# Side Chains at a Nanobody Interface

Our target was the stress-response A/B barrel domain-containing protein.

Target sequence: MIKHIVMWKLKENDKDNDKFENAKTIKNKLESLNGVIPEIKYIEVGVNSEKFENNYDVVLVSEFDSFEDLDIYQKHPEHVKVGKFVKSVAEIRTAVDYEF

Starting nanobody, numbered sequentially along the chain: QVQLVESGGGVVQPGRSLRLSCAASGFTFRDNQMGWYRQAPGKQRELVASILPKSDVTYYADSVKGRFTISRDNSKNTMYLQMNSLKPEDTAVYYCAKIASRRGGRGENVWGQGTQVTVSS

Co-folded model of the target and the binder:
Amino acid sequence: MIKHIVMWKLKENDKDNDKFENAKTIKNKLESLNGVIPEIKYIEVGVNSEKFENNYDVVLVSEFDSFEDLDIYQKHPEHVKVGKFVKSVAEIRTAVDYEF
Amino acid sequence: QVQLVESGGGVVQPGRSLRLSCAASGFTFRDNQMGWYRQAPGKQRELVASILPKSDVTYYADSVKGRFTISRDNSKNTMYLQMNSLKPEDTAVYYCAKIASRRGGRGENVWGQGTQVTVSS
């Protein structure tokens, strides 16, 4: 199986951005892909505790049967829609993909 | 044992409404993602609408947005699908599902037996 882990640092608060609400919106949008994209075998999104100001803000933890299925997920139209929102509110993205 | 029982299907004319119900038992209903899928003859089963655990957050397929509404009543362990402005292309068997999400990929969706919805003149 494949573990796909992504972390984001979000844009800071201003009159157009609420970082905590944007993190919750990412969580809701990504977790709603479960059942839409059958290649997703596990999906969980965590929002960083506000006590830890130097951490990244959001983490995705997901599992797929293969790298081919991960590629299908990443190219899926519903994932692309979520990706547009994430890009609009994120500053930094980092990822690790591994077999387990 | 997890059980899901759908009801409310039938034959209706285009433009009419139906309300599907899914009675659930054998698990903590509010803590689970629930959804409605449909399968037309010769096609793959597709997710129509879902509702996230412990929240009012919903998803709708583009083909049903603005016409269908998913809801749940945690006190009755029942999920609903209100289907308005029905079209012939909505004709399918509709399935209630407990949508799996388990680390290590060991969970499977649990399905009801399905209820037929037919939209024709």

Every structure and change in binding described here was computed, not measured.

## Around the target's Asn28 and Asn34

The first candidate carried Leu52→His + Val57→Gln in the binder's CDR2 loop. Both original residues rested against the target's Asn28, and the leucine also touched Glu31 on the same helix. Predicted affinity decreased sharply relative to the parent, our best design so far. No reliable binding pose emerged. Polar groups may have disrupted a nonpolar fit, but we could not blame either substitution alone.

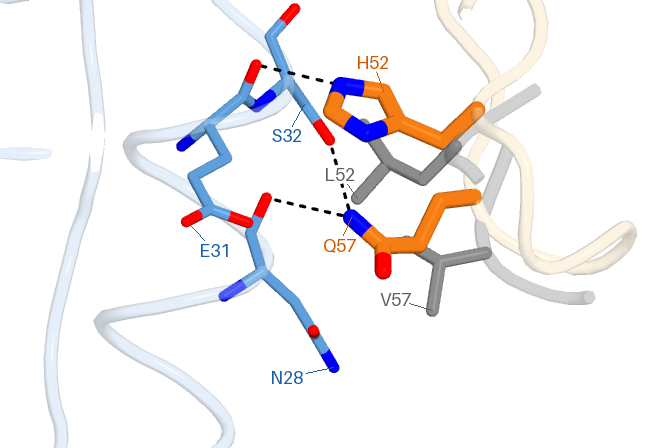
Leu52→His + Val57→Gln near target Asn28, Glu31 and Ser32, with old side chains gray, new ones orange and target residues blue. Dashes in these pictures mark polar contacts in a single prediction; the discussion ignores those that don't recur across predictions.

Next came Gln33→His in CDR1, where the glutamine hydrogen-bonded to the target's Asn34, including its backbone. The predicted affinity trailed the parent's by a wide margin, and the complex could not be modelled with confidence. A rigid ring probably could not reproduce the bonds of the flexible amide.

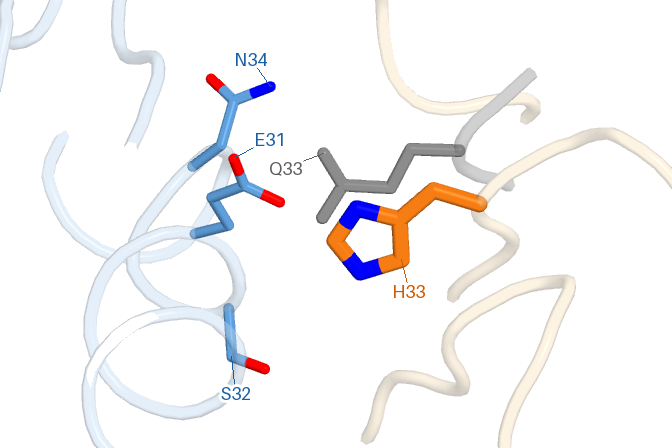
Gln33→His beside target Glu31, Ser32 and Asn34.

In CDR3, Ile99→Tyr replaced a side chain that leaned on that same target asparagine. When it was introduced, predicted binding declined steeply. The binder's placement became uncertain, perhaps because the site could not accommodate so different a shape.

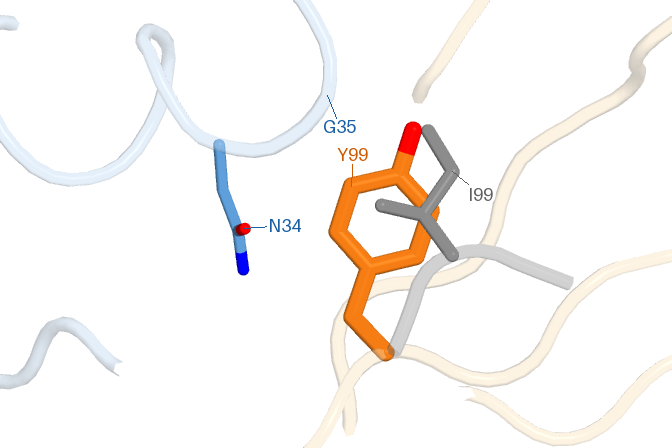
Ile99→Tyr beside target Asn34 and Gly35.

## The target's strands and neighboring helix

Farther along CDR3 came Ser101→Arg + Gly104→Leu. The serine only grazed the target's Asn34, Lys41, Tyr42 and Ile43, while the glycine's backbone hydrogen-bonded to target Glu63. The prediction was a regression from the parent, with no dependable structure to inspect. Leucine may have restricted a backbone shape that glycine allowed, though this candidate could not separate the two substitutions.

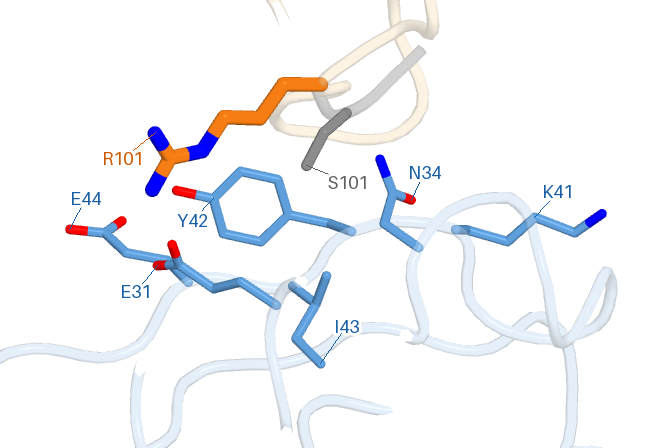
Ser101→Arg among target Glu31, Asn34 and Lys41 through Glu44.

Back in CDR2, Leu52→Ser shortened the side chain lying against the target's Asn28 and Glu31. Computed affinity decreased relative to the parent, and the pose was unresolved. Remember that even polar residues offer carbon atoms to pack against; leucine probably covered that surface better than a polar replacement could.

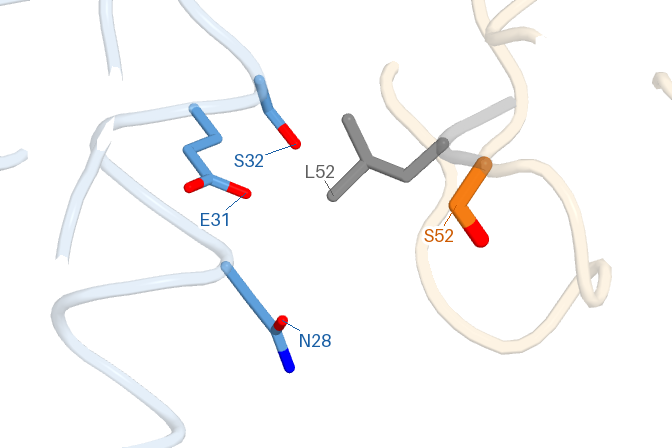
Leu52→Ser, laid onto the parent's pose, with target Asn28, Glu31 and Ser32.

## The target loop from Asn34 to Val36

Ile99→Val removed a single carbon from the binder's contact with target Asn34. The expected affinity fell far short of the parent's, and no convincing pose was found. With both a larger and a smaller residue faring badly, the site seemed to need isoleucine's particular shape.

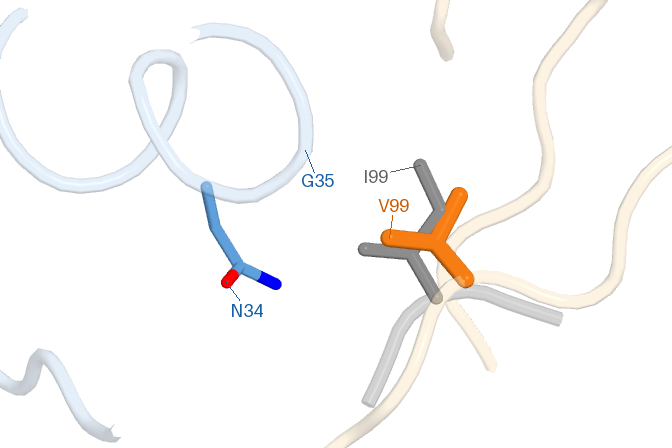
Ile99→Val beside target Asn34 and Gly35.

Next door, Ala100→Tyr changed a binder residue whose backbone hydrogen-bonded to target Asn34. With tyrosine in place, predicted binding held roughly steady, and the parent was retained. The bond survived, and the ring added no contact, which probably explained why so much extra bulk mattered so little.

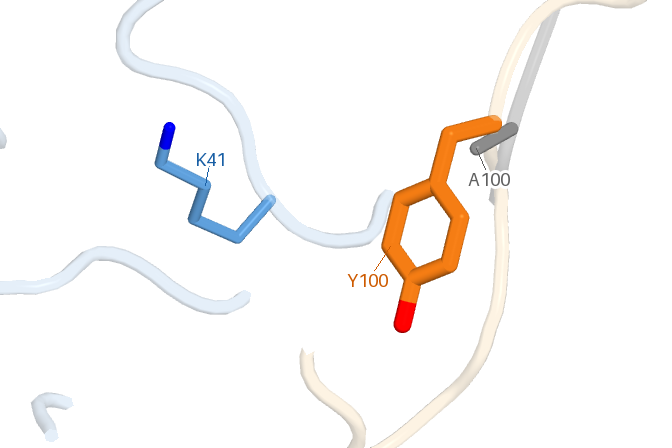
Ala100→Tyr with target Lys41.

Then came Tyr59→Arg in CDR2, where the ring sat against the target's Val36. The candidate was a predicted step back from the parent. Yet arginine kept that contact, reached target Ser32 and formed a salt bridge with target Glu78. Those contacts did not explain the loss; perhaps a flexible, charged chain suited the nonpolar valine less than a ring did.

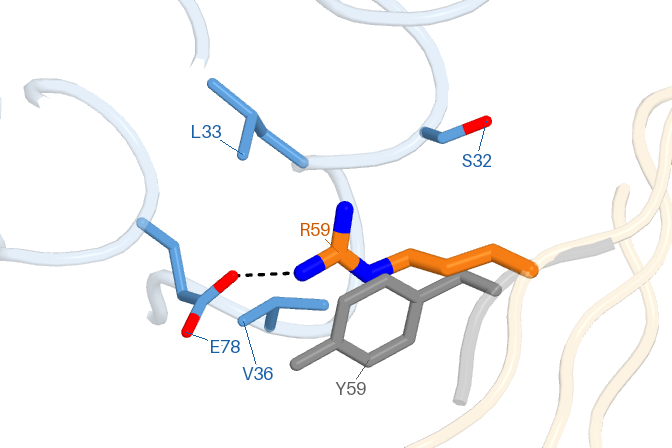
Tyr59→Arg among target Ser32, Leu33, Val36 and Glu78.

At the same position, Tyr59→Phe took the hydroxyl off the ring touching target Val36. Predicted affinity increased, and this candidate became the parent. Phenylalanine lay against the target's Ser32 as well as Val36. The likely lesson was that this patch favored an aromatic ring without a polar group that would have to shed water.

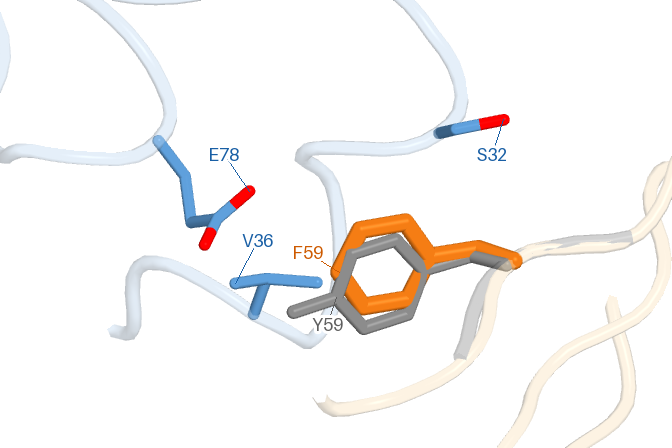
Tyr59→Phe among target Ser32, Val36 and Glu78.

## CDR3 and CDR2 across the target's strand, loop and helix

With Phe59 carried forward, the binder received Ser101→Arg alone. In this parent, the serine hydrogen-bonded to the backbone of target Ile43. The modelled affinity about equalled the parent's, so serine stayed. Arginine preserved the bond, touched target Tyr42 and formed a salt bridge with target Glu31, gains possibly offset by the cost of immobilizing and desolvating it. That also cast suspicion on Gly104→Leu in the earlier pair.

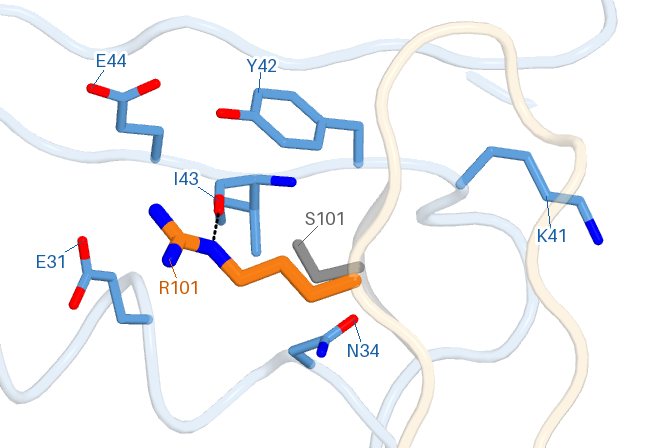
Ser101→Arg with target residues including Glu31, Tyr42 and Ile43.

The next candidate combined Leu52→Ser + Ala100→Gln. The binder's leucine was now contacting target Glu31, and its alanine still made the backbone bond to target Asn34. When both substitutions went in, predicted binding declined severely, leaving no trustworthy pose. Losing leucine had already been costly alone and probably contributed; glutamine's share remained unknown.

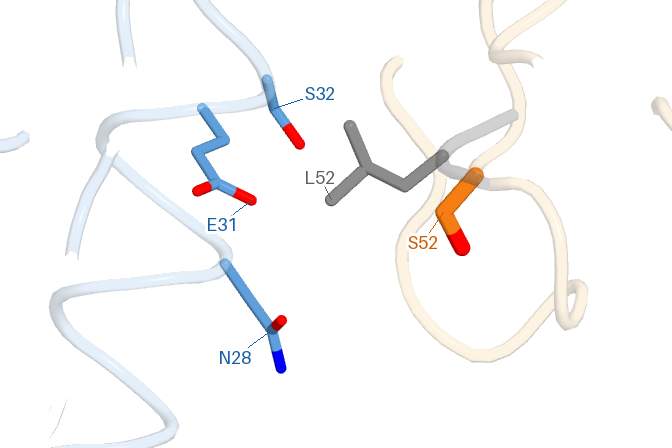
Leu52→Ser, superimposed on the parent's pose, near target Asn28, Glu31 and Ser32.

Ala100→Gly removed the methyl group from the binder residue whose backbone bonded to target Asn34. This registered as a predicted regression from the parent. The bond persisted, but the binder's framework residue Leu47 lost contact with target Gly35. Since tyrosine had been tolerated here, glycine's flexibility may have been the problem, loosening CDR3 and shifting the fit.

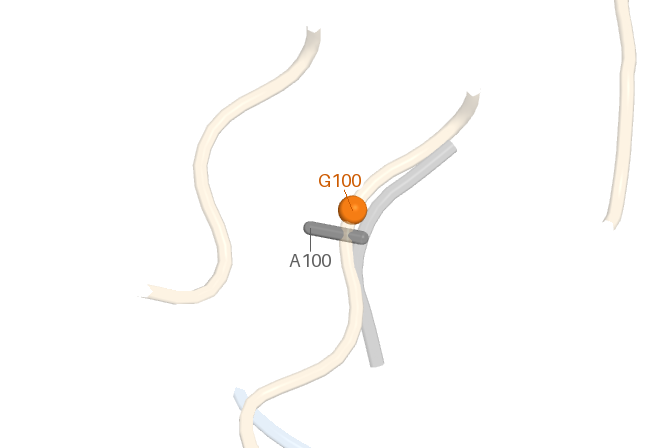
Ala100→Gly, with no target residue near enough to be drawn.

Phe59→Thr + Ser101→Trp changed both the binder's ring against target Ser32 and Val36 and its serine bonded to the backbone of target Ile43. Computed affinity dropped far below the parent's, and the binder could not be placed reliably. Lost aromatic packing, crowding by tryptophan, or both could have been responsible.

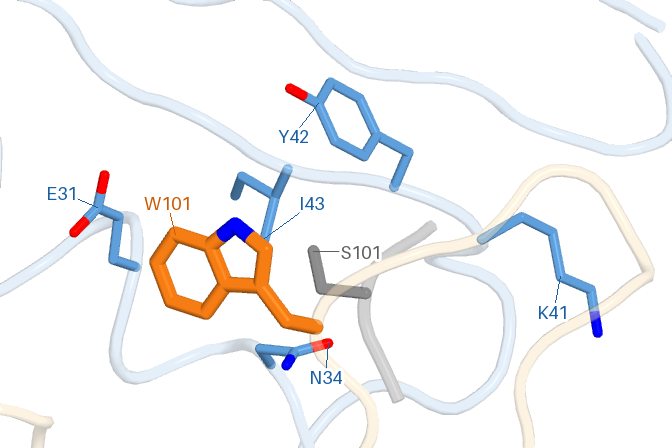
Ser101→Trp among target Glu31, Asn34, Lys41, Tyr42 and Ile43.

Then came Ser101→Arg + Arg102→Glu in CDR3. The serine held the backbone of target Ile43, while the original arginine only brushed target Lys41, Tyr42 and Glu63. The pair's predicted affinity exceeded the parent's, and both substitutions were carried forward.

The binder's Arg101 kept the backbone bond, paired with target Glu31 and lay against target Tyr42 and Glu44. Its neighbor Glu102 merely skimmed target Lys41 and Tyr42. Because Ser101→Arg alone had been neutral in the same parent, Arg102→Glu made the difference, at least alongside it. Those faint contacts hardly explained why, but the glutamate may have eased repulsion in an arginine-rich loop near the target's lysine.

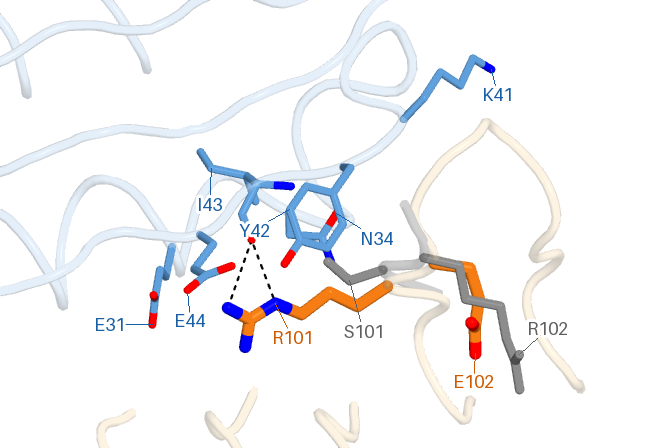
Ser101→Arg + Arg102→Glu among target Glu31, Asn34 and Lys41 through Glu44.

## Along the target from Asn28 to Asn34

In CDR2, Val57→Tyr replaced a small side chain touching target Asn28. Once it was introduced, predicted binding improved, giving us a new parent. Tyrosine stretched across the target's Asn28, Lys29 and Ser32, and the binder's Ser55 gained a hydrogen bond to target Asn28. The broad ring probably covered helix surface that valine could not reach.

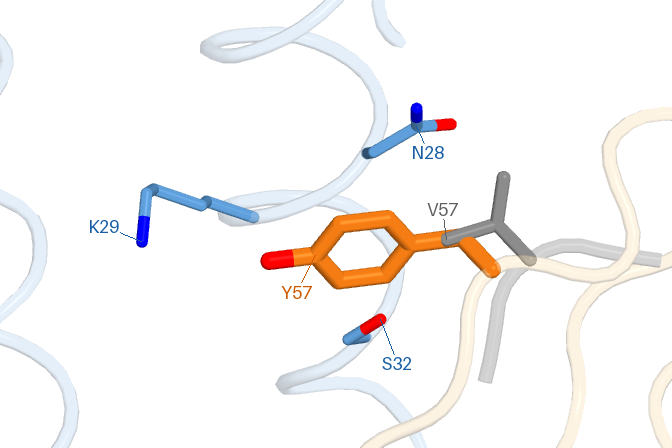
Val57→Tyr beside target Asn28, Lys29 and Ser32.

Gln33→Asp + Leu52→Lys changed the binder's glutamine bonded to target Asn34 and its leucine against target Asn28 and Glu31. The prediction was a large regression from the parent, without a credible pose. Aspartate was shorter and lacked the amide's hydrogen-bond donor, and lysine may have packed poorly despite the nearby glutamate. Either could have caused the loss.

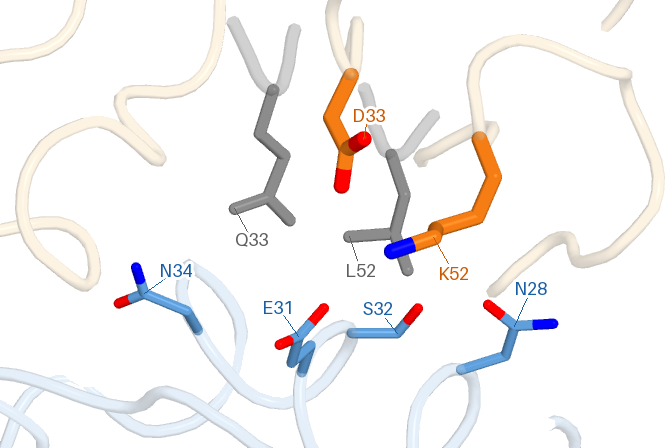
Gln33→Asp + Leu52→Lys near target Asn28, Glu31, Ser32 and Asn34.

## The whole interface

The best design carried Val57→Tyr + Tyr59→Phe + Ser101→Arg + Arg102→Glu. Its predicted binding was far better than the starting nanobody's, and its interface was modelled with confidence.

Final sequence: QVQLVESGGGVVQPGRSLRLSCAASGFTFRDNQMGWYRQAPGKQRELVASILPKSDYTFYADSVKGRFTISRDNSKNTMYLQMNSLKPEDTAVYYCAKIARERGGRGENVWGQGTQVTVSS

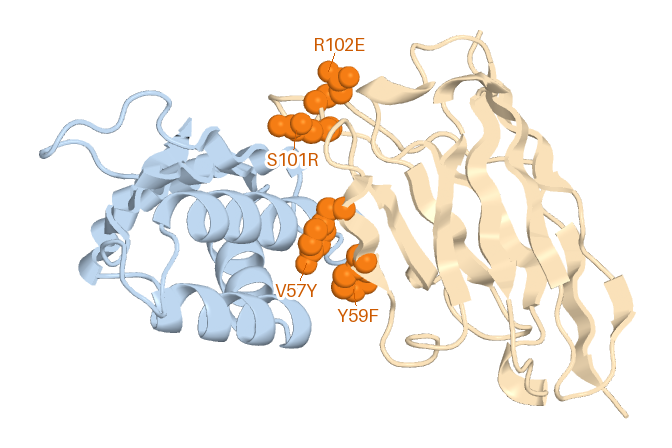
The final complex, with the target pale blue, the binder pale orange and the substituted side chains as orange spheres.

So what did this target want from a binder? Around its Asn34 and the adjoining helix, the predictions favored keeping the binder's Gln33 amide and the nonpolar shapes of Leu52 and Ile99. They favored aromatic rings in CDR2: Tyr57 along the target helix, and Phe59 against target Val36 and, in the final model, Glu78. At the target's strands, they favored the long, positive Arg101 when the binder also carried the acidic Glu102.

Binder positions 100 and 104 bonded through their backbones. Alanine or tyrosine served at the first, and glycine seemed safest at the second. The predictions argued against glycine at binder position 100, histidine at 33, polar residues at 52, resizing 99, and trading away the ring at 59, even for a salt bridge.